Edits to a nanobody directed at a four helix bundle protein

Target, a four helix bundle protein: MSRHEDLKVYQRAVDLVVEVYRFSGSLPGEEKFGLINQVRRAATSIPLNIAEGSSSSSSKVFNRYLETALGSGYEVKTILTICERLNYGDRELILKLMPELDEIIAMLKGLIKSLK

Starting nanobody, numbered sequentially along the chain: QLQLVESGGGLVQAGGSMRLSCAASRNIRGFLMGWHRQAPGKQRELVAKILGGLSLYADSVKGRFTISRDNTKNTVYLQMNSLKVEDTAVYYCAAFDNETLQYYWGQGTQVTVSS

Folding the sequences together gives this model.
């Protein structure tokens, strides 16, 4: 099992991506190259940067990747907030997504702090 | 919860070596494991951290100390070489659970380096 698969934040981020794909599939088709594309790119960036950073022998390099993952987490949150205000997408899915995203953001912050 | 028990401390002459062990009560995979130390009258300070294949060291111990772990034995080690009197302290094992954001500490093991 690779090193990033040992990280609970990675595992939860991958599951979040699956849920973001499910939620964004409920957005209007006209958003294919807008909000759908943007939220999927931001969401997938989270576990990808965790995995990339975890392969480093340098905590400074790992933290740089974790900071990028954290920024992508905030980007997802912003896009989900926009979707809420536009009344876009499945309401039950977004209500489950937001708390899980907040926990992943908190875990990223905690991990960054623990490596400083 | 997670319990950590340090062992391997004792008296050693300056220039000597010593290996500390930290046994965890359950799987430590995914935890940020570390060693801290507290000398008499001093604040507790970081010695080393390990997460996955990433190891970090305090400047004062770089090149002399090595942190390692064996996930199959739920154990973290600190190999201390070229020991100095200044390394005398109580050494504590620490674990950080990223999911709950909780730290766990052992009770410590005394290392005394005599000149």
């Amino acid at each position: 099992m690779s090193r990033h698969e040992d990280l609970k934040v990675y595992q939860r981020a991958v599951d979040l991506v699956v849920e973001v794909y499910r939620f964004s599939g409920s957005l209007p088709g006209e958003e294919k190259f807008g909000l759908i594309n943007q939220v999927r790119r931001a969401a997938t960036s989270i576990p990808l940067n965790i995995a990339e950073g975890s392969s480093s022998s340098s905590s400074k390099v790992f933290n740089r990747y974790l900071e990028t993952a954290l920024g992508s987490g905030y980007e997802v949150k912003t896009i989900l907030t926009i979707c809420e205000r536009l009344n876009y997408g499945d309401r039950e899915l977004i209500l489950k997504l937001m708390p899980e995203l907040d926990e992943i953001i908190a875990m990223l912050k905690g991990l960054i702090k623990s490596l400083k | 919860q997670l319990q950590l028990v340090e062992s391997g401390g004792g008296l050693v002459q300056a220039g000597g070596s010593m290996r500390l062990s930290c046994a965890a009560s359950r799987n430590i995979r995914g935890f940020l494991m570390g060693w801290h130390r507290q000398a008499p009258g001093k604040q507790r300070e970081l010695v080393a951290k390990i997460l996955g294949g990433l190891s970090l060291y305090a400047d004062s111990v770089k090149g002399r100390f090595t942190i390692s772990r064996d996930n199959t034995k739920n154990t973290v080690y600190l190999q201390m070489n070229s020991l100095k009197v200044e390394d005398t302290a109580v050494y504590y094992c620490a674990a950080f659970d990223n999911e709950t954001l909780q730290y766990y500490w052992g009770q410590g093991t005394q290392v005394t380096v005599s000149s």

All structures were computed rather than measured, and every effect on binding should be read as a prediction drawn from them.

Step 1 applied N98->L/E99->D to CDR3 of the starting nanobody, the first incumbent (the best design so far). N98 had hydrogen-bonded to the backbone of target M107, and E99 had formed salt bridges with target K8 and R12. Predicted affinity was greatly diminished. The variant could not be placed reliably, but leucine has no polar side-chain group and aspartate has a shorter reach, so either interaction may have suffered.

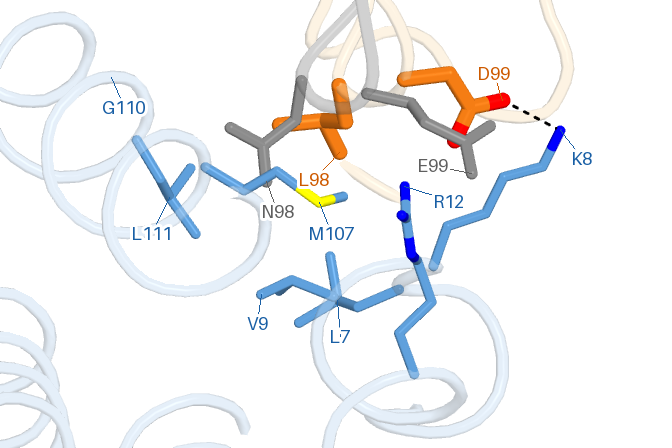
Binder edits N98->L/E99->D near target K8, R12 and M107, with old side chains gray, new ones orange and target residues blue. Throughout, dashed lines are the polar contacts of just the one model drawn; the text follows the consensus of the predictions, so the two can differ.

Step 2 made K49->D/G52->A in CDR2. K49 had hydrogen-bonded to the backbone of target S114, while G52 had grazed target R3. The pair was expected to weaken the complex severely, and no dependable structure emerged. Aspartate cannot replace lysine as a hydrogen-bond donor, which offered one possible explanation.

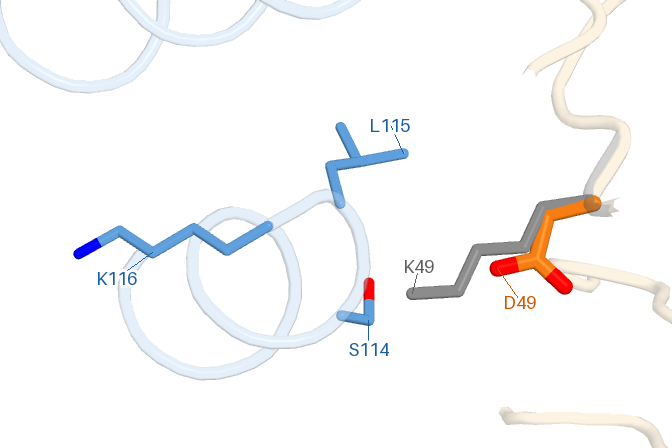
Binder K49->D, overlaid on the earlier pose, near target S114, L115 and K116.

Step 3 introduced L54->G/N98->A. In CDR2, L54 had rested against target S57, S58, S59 and F62, where a loop meets a helix, and N98 had bonded to target M107. The computed effect on binding was strongly unfavorable. The new contacts were uncertain, although both truncations plausibly left gaps in the interface.

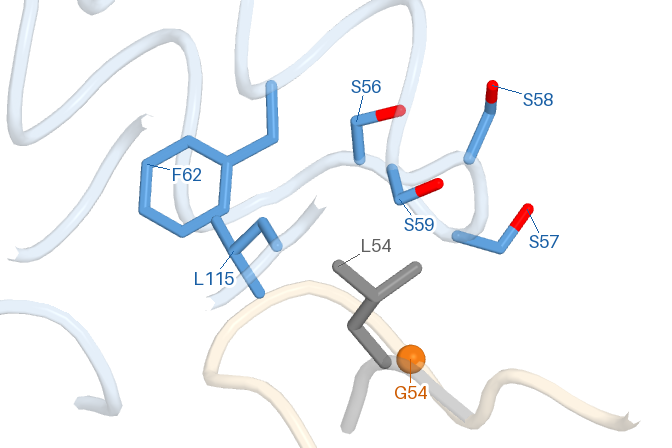
Binder L54->G, overlaid on the earlier pose, near target S57, S58, S59 and F62.

Step 4 tested L54->F/E99->Y, replacing the leucine beside target F62 and the glutamate paired with target K8 and R12. This binder was predicted to engage the target far less tightly than the incumbent. Its placement was unresolved. Phenylalanine may have crowded the target loop, and tyrosine lacked the charge needed for salt bridges.

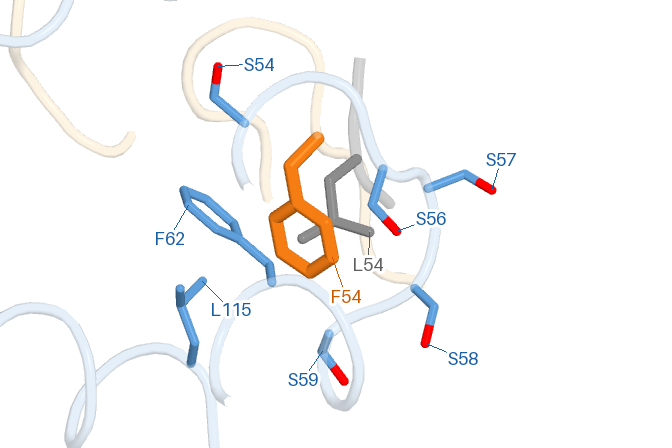
Binder L54->F near target S57, S58, S59 and F62.

Step 5 combined L51->I in CDR2 with F96->N in CDR3. L51 had contacted target L7, and F96 had lain over target G110 and S114. The result was probably a much worse binder, with no trustworthy model of its complex. Small residues leave a flat patch on a helix, which an aromatic ring presumably covered better than asparagine could.

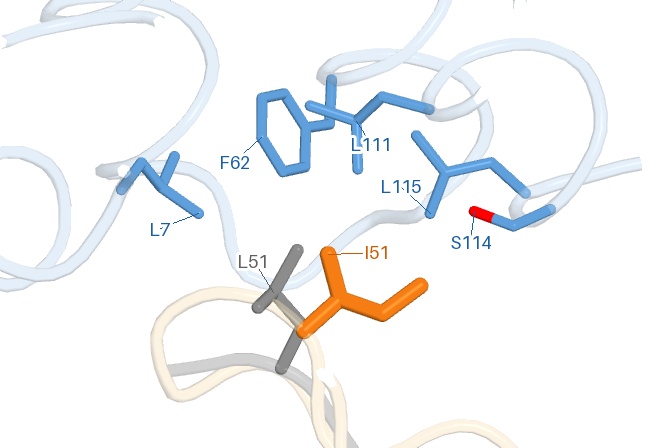
Binder L51->I near target L7, F62 and L111.

Step 6 made K49->F/N98->W, at the residues that had hydrogen-bonded to the target backbone at S114 and M107, respectively. Predicted affinity fell far below that of the incumbent. No new contacts could be assigned, but bulky rings seemed unlikely to reproduce those two polar interactions.

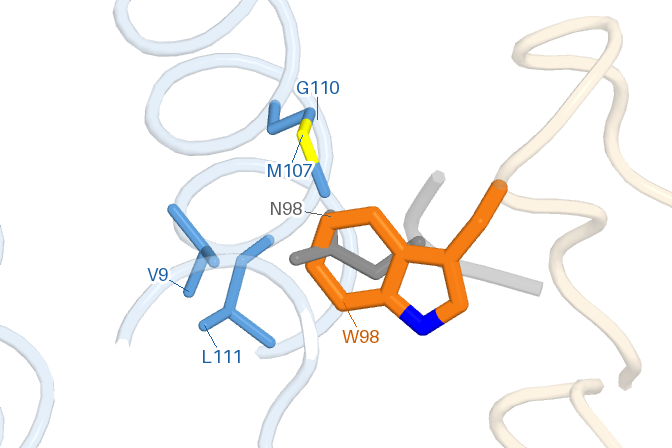
Binder N98->W near target V9, M107, G110 and L111.

Step 7 introduced G30->N/N98->V. G30, in CDR1, had only brushed target D6, while N98 had bonded to target M107. The edits were expected to weaken the complex greatly, and its geometry remained uncertain. Valine could not supply the side-chain hydrogen bond, and replacing glycine may also have strained CDR1.

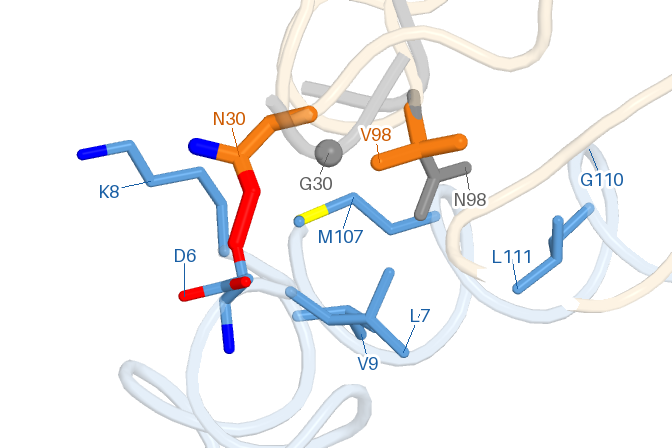
Binder G30->N/N98->V near target D6, M107 and L111.

Step 8 tested G53->S/F96->S. G53, in CDR2, had made marginal contact with target R3, and F96 had covered target G110 and S114. The prediction was unfavorable, though less so than in the preceding steps. Without a reliable structure, loss of the aromatic surface was only a plausible cause.

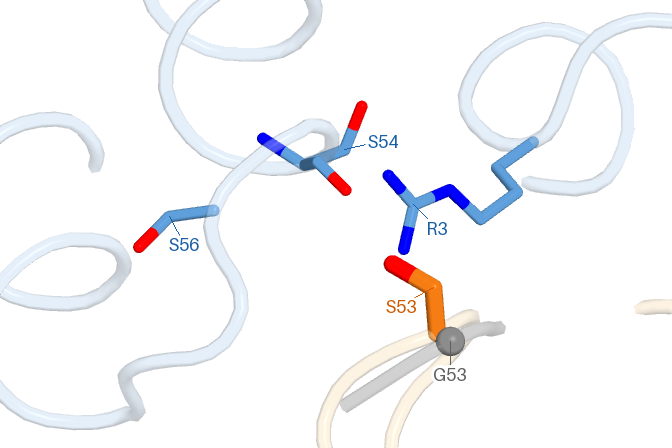
Binder G53->S, overlaid on the earlier pose, near target R3, S54 and S56.

Step 9 applied R29->D/E99->D. R29, in CDR1, had touched target M1 and formed a salt bridge with target D6, while E99 had bridged target K8 and R12. The variant was predicted to bind less tightly than the incumbent. D29 found no steady partner, and D99 kept only target K8. The nanobody shifted, its L32 leaving target S114 and L115 as its L46 met L115. Charge reversal beside D6 and a shorter reach toward R12 could both have contributed.

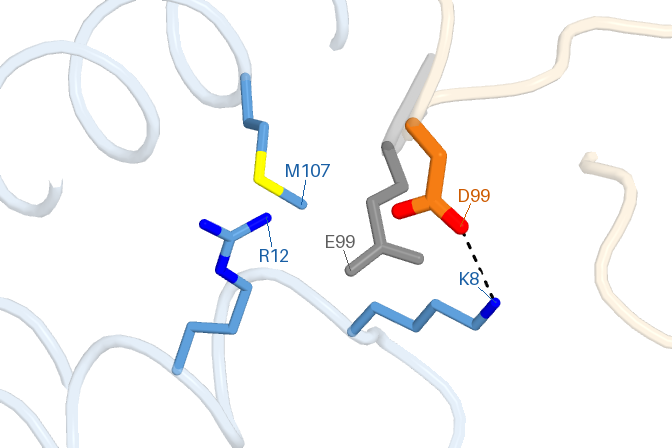
Binder E99->D near target K8, R12 and M107.

Step 10 made R29->D/N98->S, changing the partners of target D6 and M107. The calculation indicated a much worse binder and gave no credible arrangement for it. Aspartate may have been repelled by D6, and serine may have been too short to reach the M107 backbone. The starting design remained the incumbent.

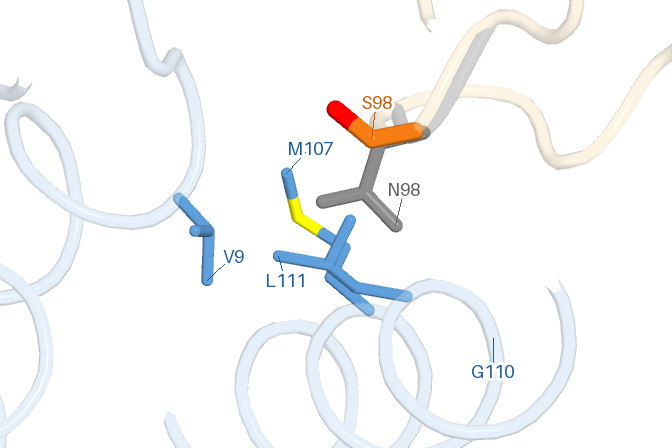
Binder N98->S, overlaid on the earlier pose, near target M107, G110 and L111.

Step 11 introduced G53->R/L56->D in CDR2, where G53 had grazed target R3 and L56 had leaned on target S59. Predicted affinity improved, and the variant became the incumbent. R53 made little contact with R3, but D56 hydrogen-bonded to S59, and binder K49 gained packing and a backbone hydrogen bond with target L115. A polar residue may have suited the serine better than leucine did, although the edits were not tested separately.

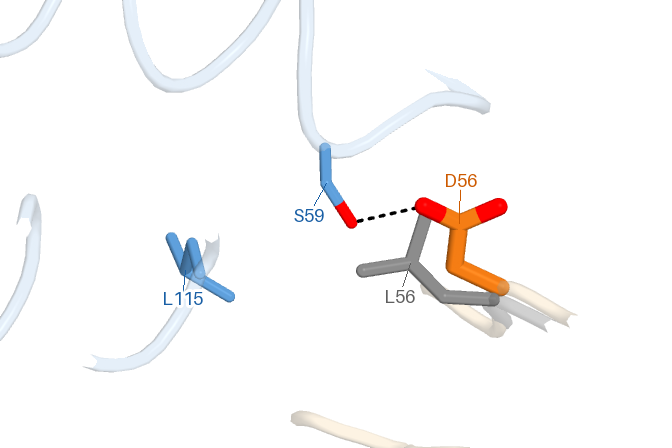
Binder L56->D near target S59 and L115.

Step 12 tested L51->Y/D56->N. L51 had touched target L7, and D56 had bonded to target S59. The pair was expected to weaken the complex severely, and the binding mode was unresolved. Since asparagine can still form hydrogen bonds, crowding by the larger, more polar tyrosine seemed the likelier cause.

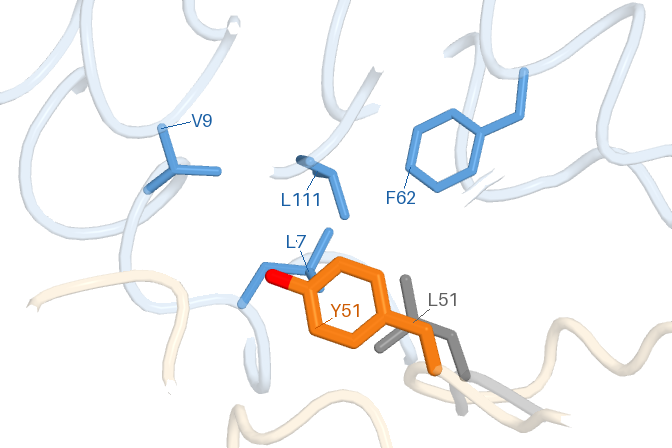
Binder L51->Y near target L7, V9, F62 and L111.

Step 13 made L51->W/R53->Q, replacing the leucine against target L7 and the arginine at the edge of target R3. The computed effect was strongly unfavorable. No dependable contacts were available, but tryptophan may have been too large for the space that leucine occupied.

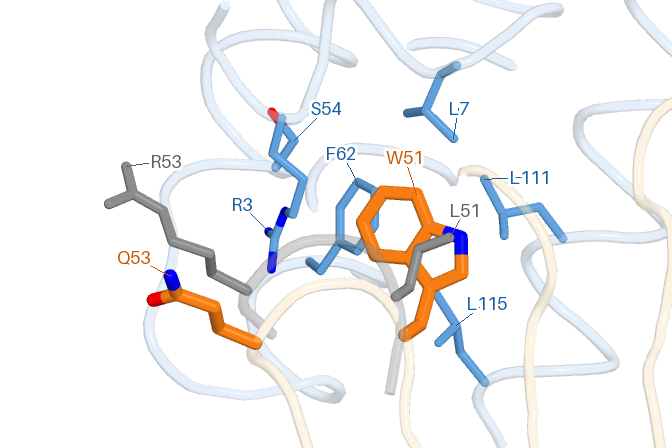
Binder L51->W/R53->Q near target R3, L7, F62 and L111.

Step 14 applied L32->P/G52->I. L32, in CDR1, had rested on target S114 and L115, while G52 had scarcely reached target R3. This binder was predicted to engage the target more tightly, and both edits were carried forward. P32 kept the S114 contact, I52 settled against target R3 and L7, and binder L54 lost contact with target S59. Isoleucine plausibly filled space that glycine had left empty, though proline may also have helped by stiffening CDR1.

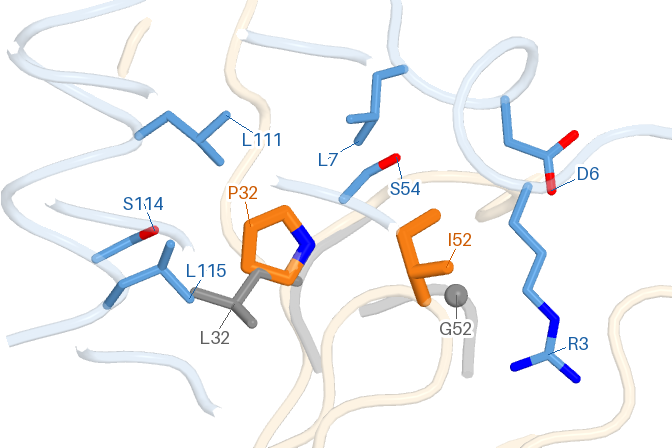
Binder L32->P/G52->I near target R3, L7, S114 and L115.

Step 15 introduced L51->D/E99->Y. In the new incumbent, L51 sat among target F62, L111 and L115, while E99 touched target K8 and M107 and formed a salt bridge with target R12. The variant was predicted to be a far worse binder and could not be positioned with confidence. Burying a charge among hydrophobic residues and removing a salt bridge were both likely to be costly.

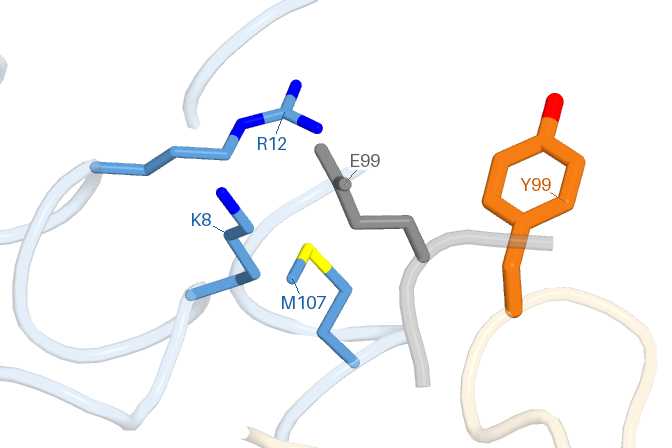
Binder E99->Y, overlaid on the earlier pose, near target K8, R12 and M107.

Step 16 tested R53->D/D56->H. R53 had lain against target R3 despite their like charges, and D56 had bonded to target S59. Predicted affinity was diminished relative to the incumbent. D53 formed a salt bridge with R3, but H56 had no stable contact, and binder K49 lost its bond to the backbone of target L115. The new charge pair apparently did not compensate for the other changes.

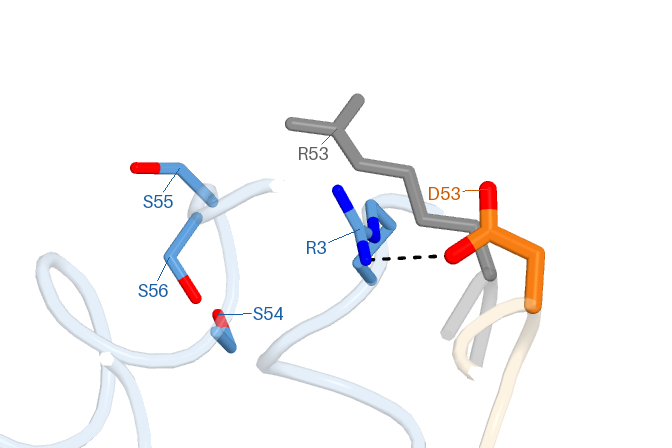
Binder R53->D near target R3, S54, S55 and S56.

Step 17 made L51->I/R53->H, at the leucine among target F62, L111 and L115 and the arginine beside target R3. The edits were expected to leave binding about the same and were not kept. I51 retained only F62, while H53 hydrogen-bonded to target R3 and the backbone of target S54. Binder P32, I52 and L54 gained contacts with target L111, F62 and S59, respectively, but D56 lost its bond to target S59 and E99 left target M107. Gains and losses seemed to cancel.

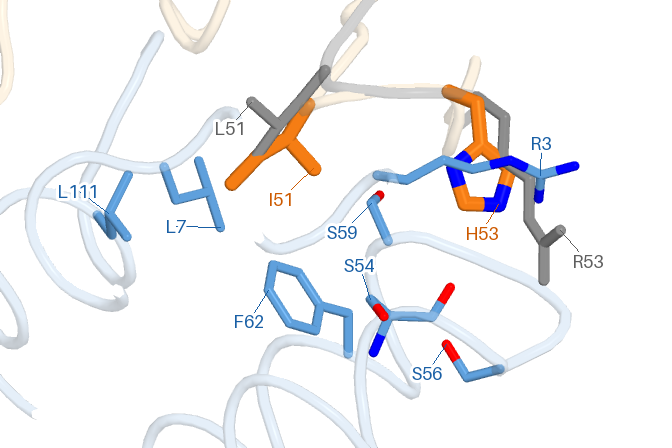
Binder L51->I/R53->H near target R3, S54, F62 and L111.

Step 18 applied L54->G/N98->L. L54 had contacted target S57, S58 and F62, and N98 had bonded to target M107. The predicted effect on binding was strongly unfavorable, with no reliable geometry. As in step 3, the edits probably removed both hydrophobic packing and a hydrogen bond.

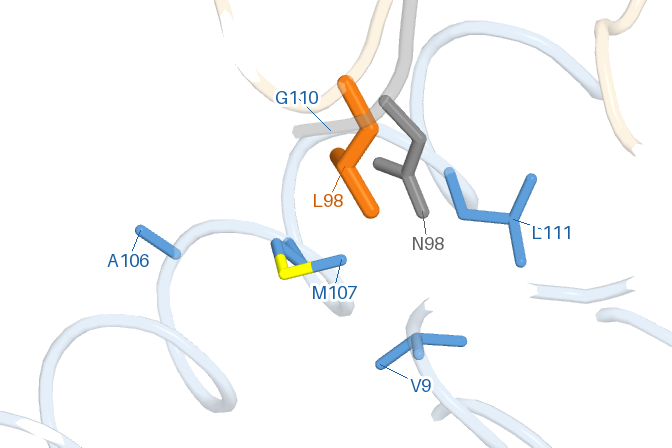
Binder N98->L, overlaid on the earlier pose, near target A106, M107, G110 and L111.

Step 19 introduced L54->V/D56->T, changing the leucine against target S57, S58 and F62 and the aspartate bonded to target S59. The variant was predicted to bind more tightly and became the incumbent. V54 kept the leucine's partners and added target S59 and L115, and binder N98 reached target L111. T56 only brushed S59, and binder K49 lost its bond to the L115 backbone, so neither hydrogen bond from step 11 appeared essential. The compact valine may have allowed closer seating, although its effect was not isolated.

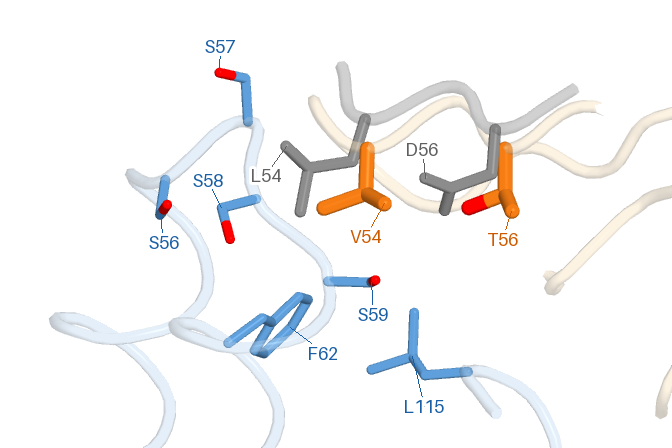
Binder L54->V/D56->T near target S57, S58, S59, F62 and L115.

The best design overall carried L32->P/G52->I/G53->R/L54->V/L56->T relative to the start. It was predicted to bind far better than the starting nanobody, and its interface was modelled with confidence.

Final sequence: QLQLVESGGGLVQAGGSMRLSCAASRNIRGFPMGWHRQAPGKQRELVAKILIRVSTYADSVKGRFTISRDNTKNTVYLQMNSLKVEDTAVYYCAAFDNETLQYYWGQGTQVTVSS

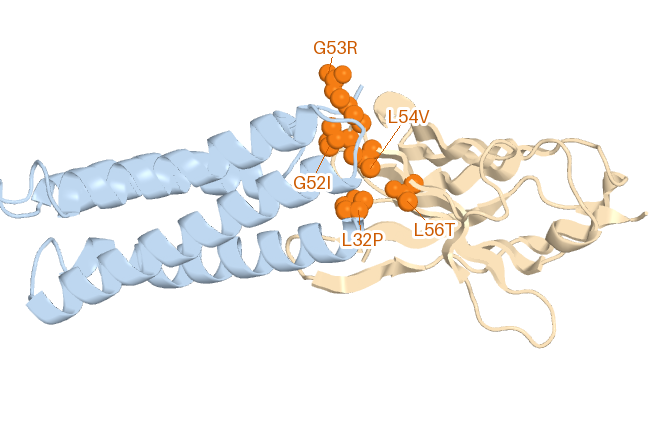
The whole final complex, with the target pale blue, the binder pale orange and the side chains that differ from the start as orange spheres.

Against this target, the predictions favored aliphatic side chains of moderate size in CDR2: L51 against target F62, L111 and L115, I52 against target S2, L7 and S54, and V54 against target S57 to S59, F62 and L115. They also favored keeping K49 for hydrogen bonds to the target backbone at S114 and K116, aromatic F96 over target G110 and S114, the N98 amide at the backbone of target M107, and the long, acidic E99 near target K8 and R12. Binder R29 remained beside target D6, and proline was accommodated at binder position 32. Binder positions 53 and 56 appeared more permissive, accepting arginine or histidine at the former and aspartate or threonine at the latter.

The predictions disfavored binders with a large ring or a charge at 51, glycine or phenylalanine at 54, aspartate at 29, or any of the tested replacements for K49, F96, N98 and E99. Because every step changed two residues, these preferences were inferred from pairs of edits, and none was established for one position alone.